# Changing a minibinder against a DUF1090 protein

Target, a DUF1090 domain-containing protein from Betaproteobacteria: MKRSVWCLSAVLSVMALPAWADNPACQYRAAEIQNQINYARQHGNVHRERGLERALANVQMHCRDADLLRDVQEDIREQEEDIQERLDEIAEKRAEGRQDKVEKLEKKLERDRAKLEQLQDELKELQALGAQ

Starting binder, 66 residues: NSEGYSEPEKAMFYRMLEILLRLMDELDGAARAAEAAGASSSRVRRIRKRRRKYWRMFMRIAALLQ

Structure prediction before any mutation:
């Protein structure tokens, strides 16, 4: 029951950021890392805390929302090209009568499409966070 | 939200986060080393793409634990 309610708090936390915040999607990432730092510190896990502090510093110094958007859009374009190449390969093997290969390739295509959907969801999430 | 997970399940998720952090650190170093060595932009881009994959996994697991 609670597991299926997908963490109501996460979306609400993001929506609380002011519209004028610099790099709001990057700030969401930083906030999640800070939460994990707090947990590791609370439980005395010094090794995990140290790794998380490096990740936080990296985000604070280098993360830009424009870069996140550009990267996911490029990943989407590349995934769309991969899907087209897969479709062409399937058409070729079907024309050759290689049904055994067609079936294997169709399973790969299913995974390719699921990955595209995940990338498209990430783009929507970045935009909802206010990334520009 | 972690309220419905057992202690062994939570321990597994936290171990996964730790592994992902290490992998991302290694990829950050690999990207910097490749740039310093004059590697092609496509090589550096592939390293950074793999790092983004691990970051997406990290964020999803972290959200499950909130």
């Amino acid at each position: 029951m609670k597991r299926s309610v997908w963490c109501l708090s996460a979306v609400l936390s993001v929506m609380a950021l002011p519209a004028w915040a610099d790099n709001p999607a990057c700030q969401y990432r930083a906030a999640e890392i800070q939460n994990q730092i707090n947990y590791a510190r609370q439980h005395g896990n010094v090794h995990r805390e140290r790794g998380l502090e490096r990740a936080l510093a990296n985000v604070q110094m280098h993360c830009r929302d424009a870069d996140l958007l550009r990267d996911v859009q490029e990943d989407i374009r590349e995934q769309e090209e991969d899907i087209q190449e897969r479709l062409d390969e399937i058409a070729e093997k079907r024309a050759e009568g290689r049904q055994d290969k067609v079936e294997k390739l169709e399973k790969k295509l299913e995974r390719d499409r699921a990955k595209l959907e995940q990338l498209q969801d990430e783009l929507k999430e970045l935009q909802a966070l206010g990334a520009q | 939200n972690s309220e419905g997970y057992s202690e062994p399940e939570k321990a597994m998720f936290y171990r996964m986060l730790e592994i992902l952090l290490r992998l991302m650190d290694e990829l950050d170093g690999a990207a910097r080393a490749a740039e310093a060595a004059g590697a092609s932009s496509s090589r550096v881009r592939r390293i950074r793409k793999r790092r983004r994959k691990y970051w997406r996994m990290f964020m999803r697991i972290a959200a499950l634990l909130q």

The site is helical. On the target it includes nonpolar side chains such as I33, L52 and V59, the basic R29, R48 and R54, and an acidic patch of D71, E74, D75, E78 and E122. The binder faces it with two helices.

All structures here are computed, so every effect on binding is a prediction, not a measurement. Each round alters the reference, meaning the best design so far, and is compared with it.

## 1. What does E9L do in helix 1?

Prediction: E9L is predicted to impair binding. Binder E9 has no consistent contact with the target, yet with leucine there the complex cannot be modeled reliably. The contacts do not explain this. The starting design remains the reference.

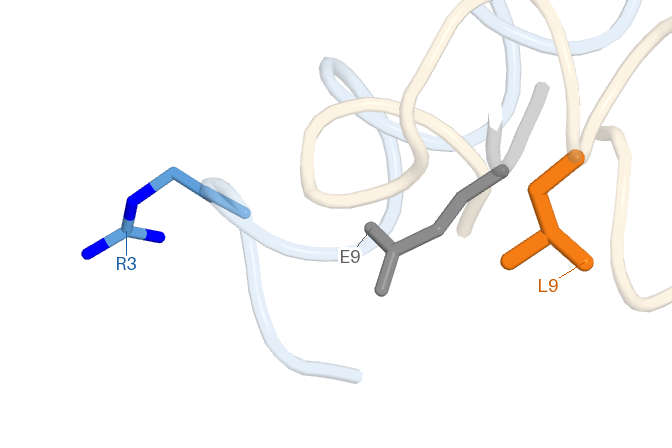
E9L near target R3, with the old side chain in gray, the new one in orange and the target's residues in blue. Throughout, dashed lines are the polar contacts of just the one model drawn; only those that persist from model to model count as bonds in the text.

## 2. How does R56Y in helix 2 fare?

Prediction: The variant is predicted to bind worse, and the change is dropped. Binder R56 forms salt bridges with target D75 and E122 and also rests against E122. With tyrosine, the binder's placement becomes uncertain. A neutral ring cannot pair with two carboxylates as arginine does, which probably accounts for the loss.

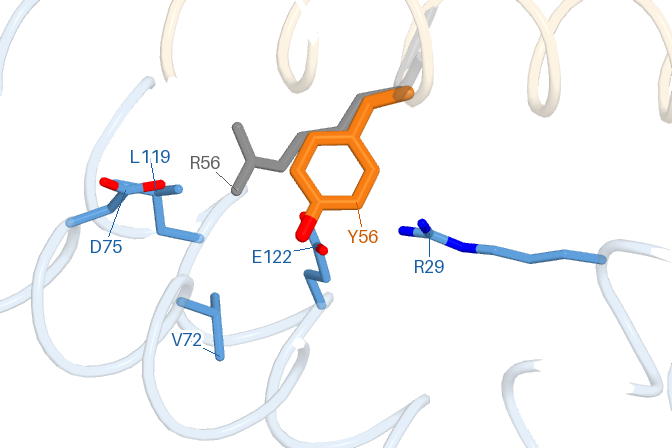
R56Y laid onto the earlier design's pose, with target R29, V72, D75, L119 and E122.

## 3. What follows from the charge reversal R52E?

Prediction: R52E is predicted to be deleterious. Binder R52, one turn from R56, lies against target D71 and forms salt bridges with D71 and D75. The glutamate variant has no dependable binding mode, plausibly because it brings negative charge to an already acidic patch. R52 stays.

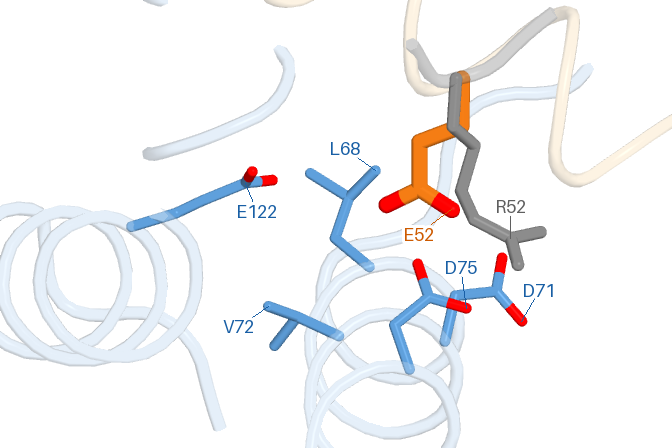
R52E laid onto the earlier design's pose, with target L68, D71, V72, D75 and E122.

## 4. What is the effect of M59F in helix 2?

Prediction: M59F is predicted to strengthen binding greatly. Binder M59 touches target Y28 and E32, whereas F59 lies against R29, E32 and I33. Its neighbors adjust: binder W55 exchanges target R29 for V59, and binder F58 reaches target I33.

A broad, rigid ring likely covers I33 and the nonpolar stems of R29 and E32 better than a flexible methionine does. This variant becomes the reference.

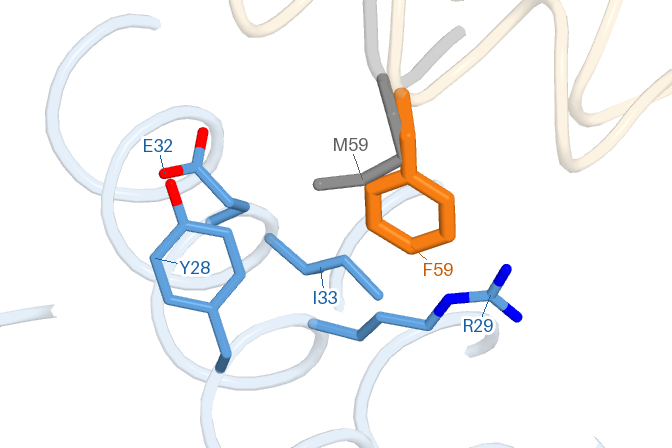
M59F with target Y28, R29, E32 and I33.

## 5. How does A62E affect binding?

Prediction: The variant is predicted to bind much worse. Binder A62, in helix 2, touches target Q36. Glutamate keeps that contact, adds a hydrogen bond to Q36 and presses against target E32. Placing two carboxylates close together may cost more than the hydrogen bond returns, so added contacts need not mean a better design. The change is discarded.

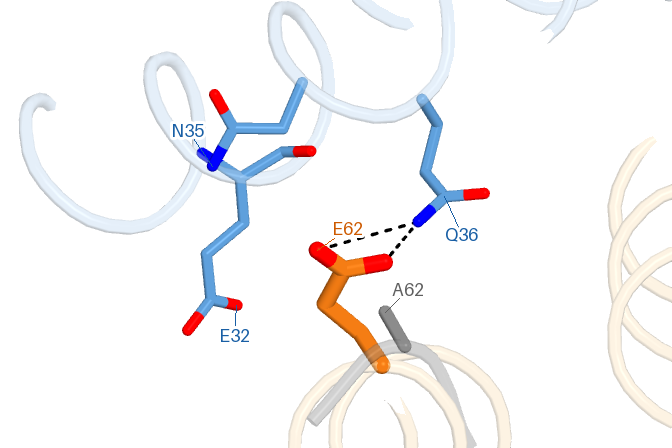
A62E with target E32, N35 and Q36.

## 6. What happens with Y14M/A62V?

Prediction: The pair is predicted to be strongly deleterious. In helix 1, binder Y14 lies against target Y39 and R48, while M14 meets R48, G51 and L52. In helix 2, V62 touches target I33 in place of Q36.

The binder shifts as a whole. Its E7 and E18 gain salt bridges to target R48 and R54, respectively, but its D25 loses the bridge to R54. Binder L21 moves from target L52 to A55, and binder L17 leaves target Q36. Losing the tyrosine ring may matter, but the two effects cannot be separated. Neither change is kept.

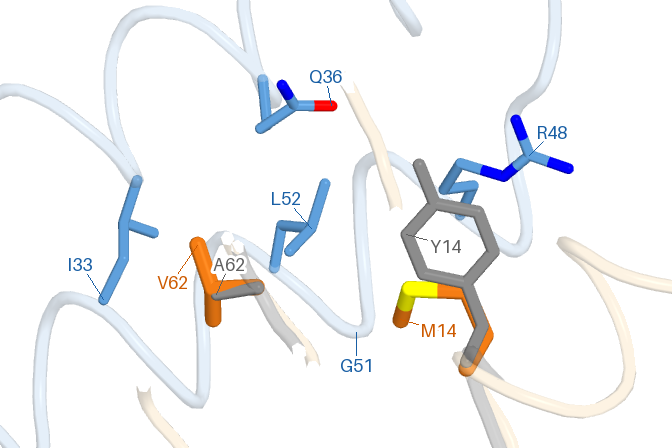
Y14M/A62V with target I33, Q36, R48, G51 and L52, the old binder laid onto the new pose.

## 7. What does the shortening E18D do in helix 1?

Prediction: E18D is predicted to improve binding. Both acids form a salt bridge with target R48, but aspartate also nestles against that arginine. Binder L17 loses its contact with target Q36. The shorter side chain may hold the charge pair more snugly, with less flexibility to give up on binding. The reference now carries E18D/M59F.

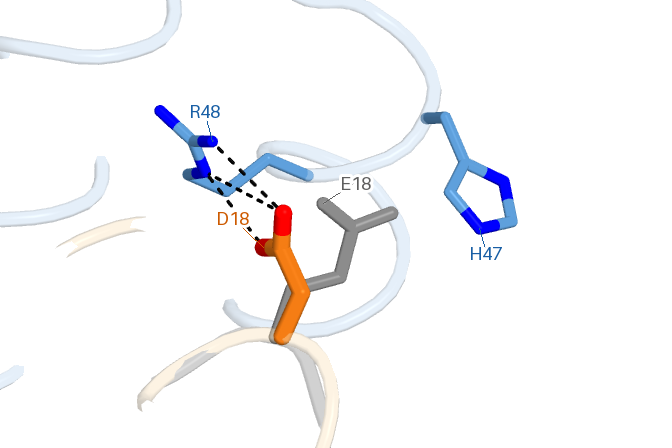
E18D with target H47 and R48.

## 8. How does D25E/A62L compare with the reference?

Prediction: Together these changes are predicted to be beneficial. In helix 1, E25 keeps the salt bridge that D25 makes with target R54 and adds close contact with it. In helix 2, L62 spans target E32, I33 and Q36, where alanine reaches only Q36.

Binder Y14 gains a hydrogen bond to target Q36. Binder W55 picks up target N58 and leaves I33, and binder F59 leaves target E32. Leucine plausibly fills space without the charge that glutamate brings in round 5, though neither change can be credited alone. The reference becomes E18D/D25E/M59F/A62L.

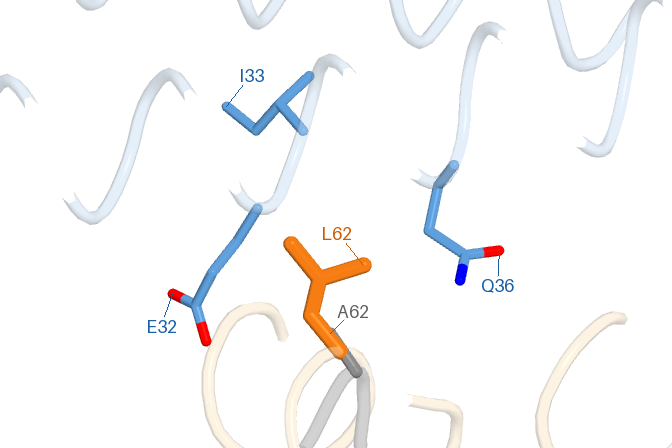
A62L with target E32, I33 and Q36.

## 9. What comes of D18R/W55H?

Prediction: This combination is predicted to weaken binding sharply. Binder D18 pairs with target R48, whereas R18 only grazes H47. Binder W55, in helix 2, covers target A55, N58 and V59, while the smaller H55 meets C63 instead.

The binder moves, separating its Y14 from target Y39 and its L21 from target G51 and L52. A new salt bridge from binder R60 to target E122 does not compensate. Repulsion from R48 and the loss of the large ring could each contribute. The reference is unchanged.

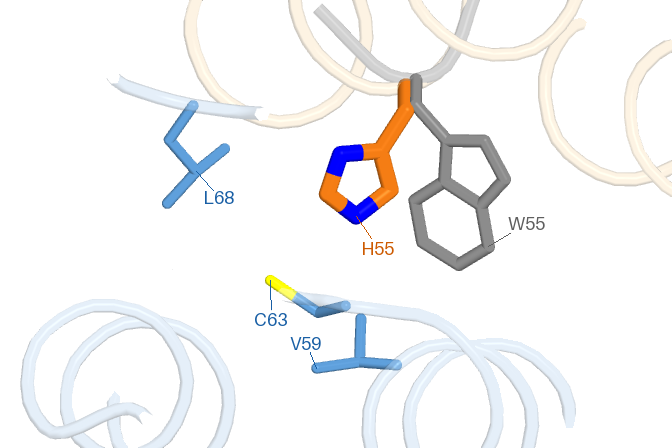
W55H with target V59, C63 and L68, the old binder laid onto the new pose.

## 10. What does K49N/F59L do in helix 2?

Prediction: The variant is predicted to bind far worse. Binder K49 forms a salt bridge with target E78, but the short, neutral N49 finds no lasting partner. L59 keeps the contact F59 has with target R29 and misses I33. Binder R51 also loses its hydrogen bond to target N58, and binder W55 comes away from target A55 and N58.

A charge pair and some nonpolar coverage disappear together, so their shares of the loss are unknown. Both changes are dropped.

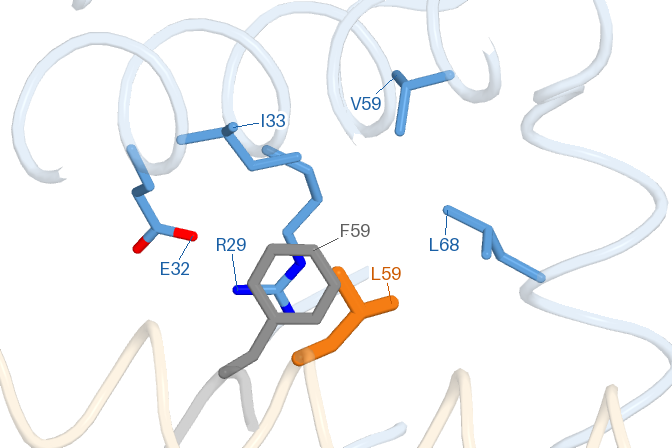
F59L with target R29, E32, I33, V59 and L68.

## 11. What is the effect of F58P?

Prediction: F58P is predicted to impair binding severely. Binder F58 sits against target I33 and L52, and the proline variant yields no trustworthy complex. Proline removes the aromatic ring and lacks the backbone NH used in helical hydrogen bonding, so it may both leave a gap and distort helix 2. F58 is retained.

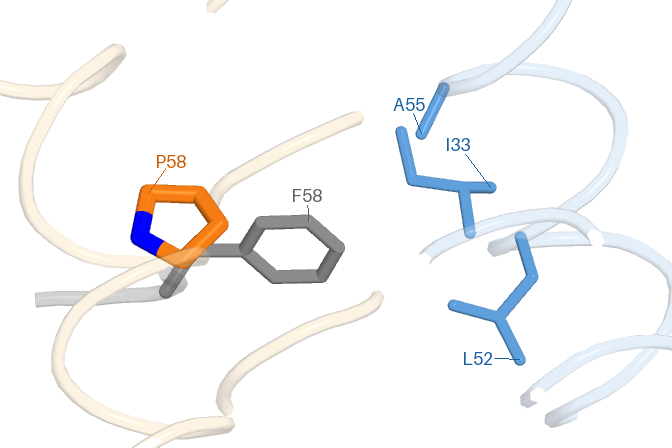
F58P with target I33, L52 and A55.

## 12. How does L21W/F59E fare?

Prediction: The pair is predicted to be highly deleterious and is set aside. Binder L21, in helix 1, fits against target G51 and L52, and binder F59 against target R29 and I33. After the changes, the binder's position is uncertain. Tryptophan may be too bulky so near the target's backbone at G51, and glutamate may suit I33 poorly. Either could be responsible.

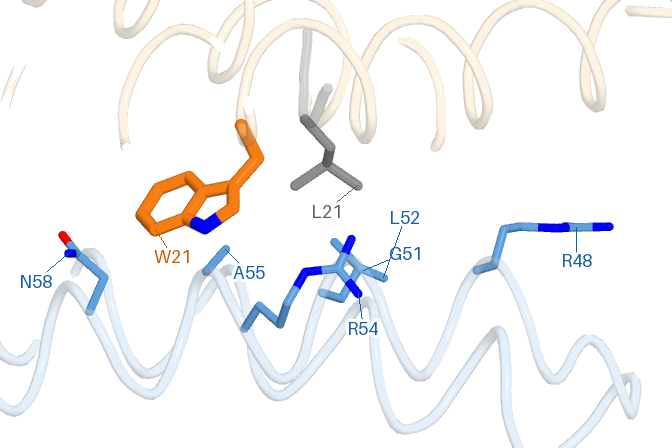
L21W with target R48, G51, L52, R54, A55 and N58.

## 13. What happens with R51H in helix 2?

Prediction: R51H is predicted to be neutral. Binder R51 makes a hydrogen bond to target N58, while histidine has no persistent contact. That bond apparently adds little, perhaps because water can satisfy the same groups. With no clear gain, the reference keeps R51.

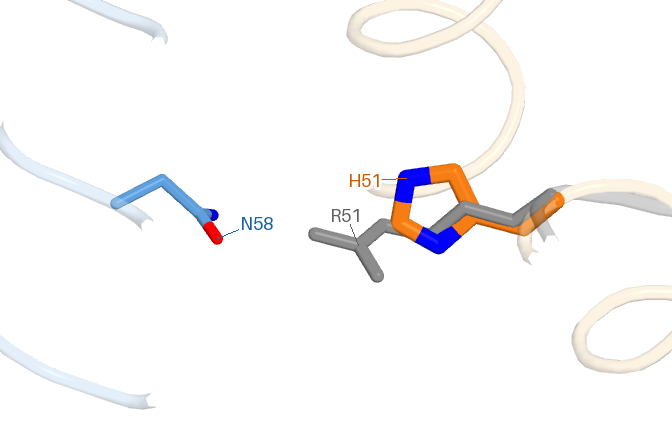
R51H with target N58.

## 14. What does the reversion F59M do?

Prediction: Restoring methionine is predicted to weaken binding. Binder F59 contacts target R29 and I33, whereas M59 contacts R29 and E32. Binder W55 moves onto target R29 and I33 and off A55. The hydrogen bonds from binder Y14 to target Q36 and from binder R51 to target N58 are lost.

As in round 4, phenylalanine comes out ahead, suggesting that it both covers I33 and helps position W55. F59 stays.

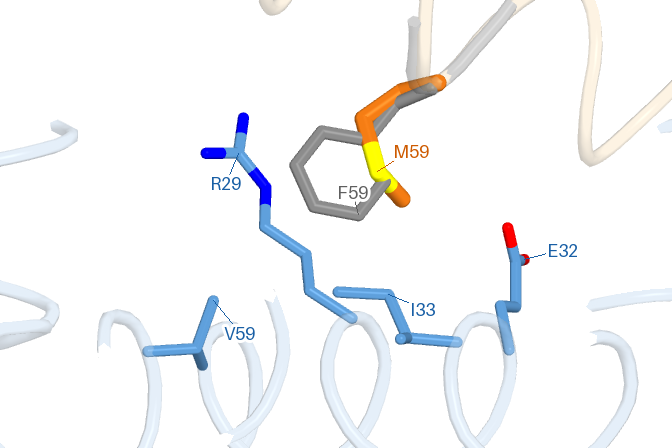
F59M with target R29, E32, I33 and V59.

## 15. How does F59D affect binding?

Prediction: A large loss of binding is predicted. Binder D59 forms a salt bridge with target R29 but gives up the ring's nonpolar contacts with R29 and I33. Binder W55 shifts from target A55 and N58 to R29 and I33, and binder L62 loses target I33. Nonpolar coverage seems to be worth more here than a charge pair, in keeping with the other substitutions at this position. The change is not adopted.

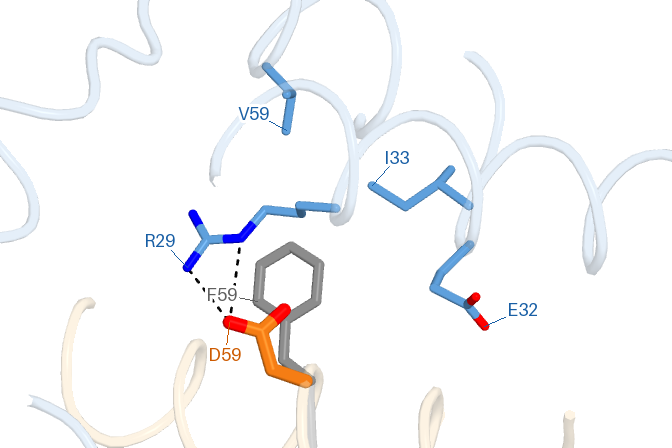
F59D with target R29, E32, I33 and V59.

## 16. What follows from E25P in helix 1?

Prediction: E25P is predicted to leave binding about the same. Binder E25 lies along target R54 and forms a salt bridge with it, while proline merely brushes it. Binder D28 gains a hydrogen bond to target N58, and binder F58 gains contact with target A55. These may offset the loss, or the bridge may contribute little. The reference keeps E25.

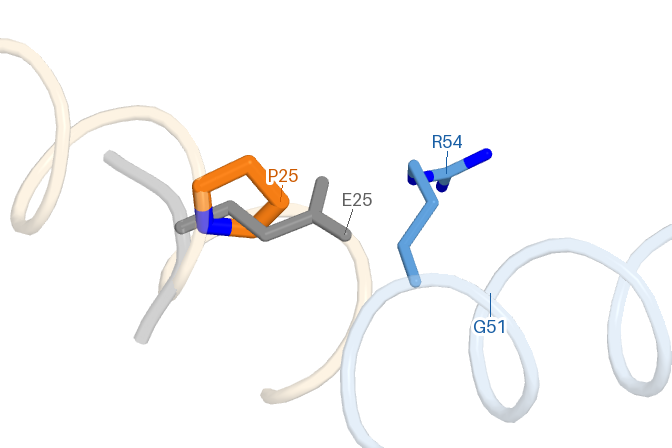
E25P with target G51 and R54.

## Which design is best overall?

The best design carries E18D/D25E/M59F/A62L. It is predicted to bind far better than the starting design, and its interface is modeled with confidence.

Final binder: NSEGYSEPEKAMFYRMLDILLRLMEELDGAARAAEAAGASSSRVRRIRKRRRKYWRMFFRILALLQ

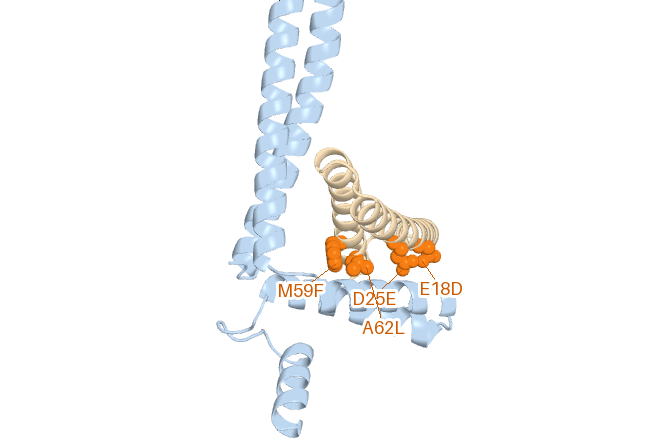
The whole final complex, with the target in pale blue, the binder in pale orange and the side chains that differ from the start as orange spheres.

## What does this target want from a binder?

The predictions favor nonpolar coverage around target I33, L52 and V59. The clearest preference is for phenylalanine at binder position 59, against target R29 and I33. Binder F58, W55, L21 and L62 extend that surface, and binder Y14 meets target Q36, Y39 and R48. Of these five, all but F58 are varied only in pairs, so the case for each is less direct.

They also favor complementary charges: arginines at binder positions 52 and 56 facing target D71, D75 and E122, and aspartate at binder position 18 facing target R48. The bridge from binder K49 to target E78 may help too, while the polar contacts of binder E25 and R51 appear replaceable.

On the binder, the predictions argue against acids at 52, 59 and 62, tyrosine at 56 and proline at 58. Leucine at 9 is also disfavored, even though the original glutamate makes no lasting contact with the target.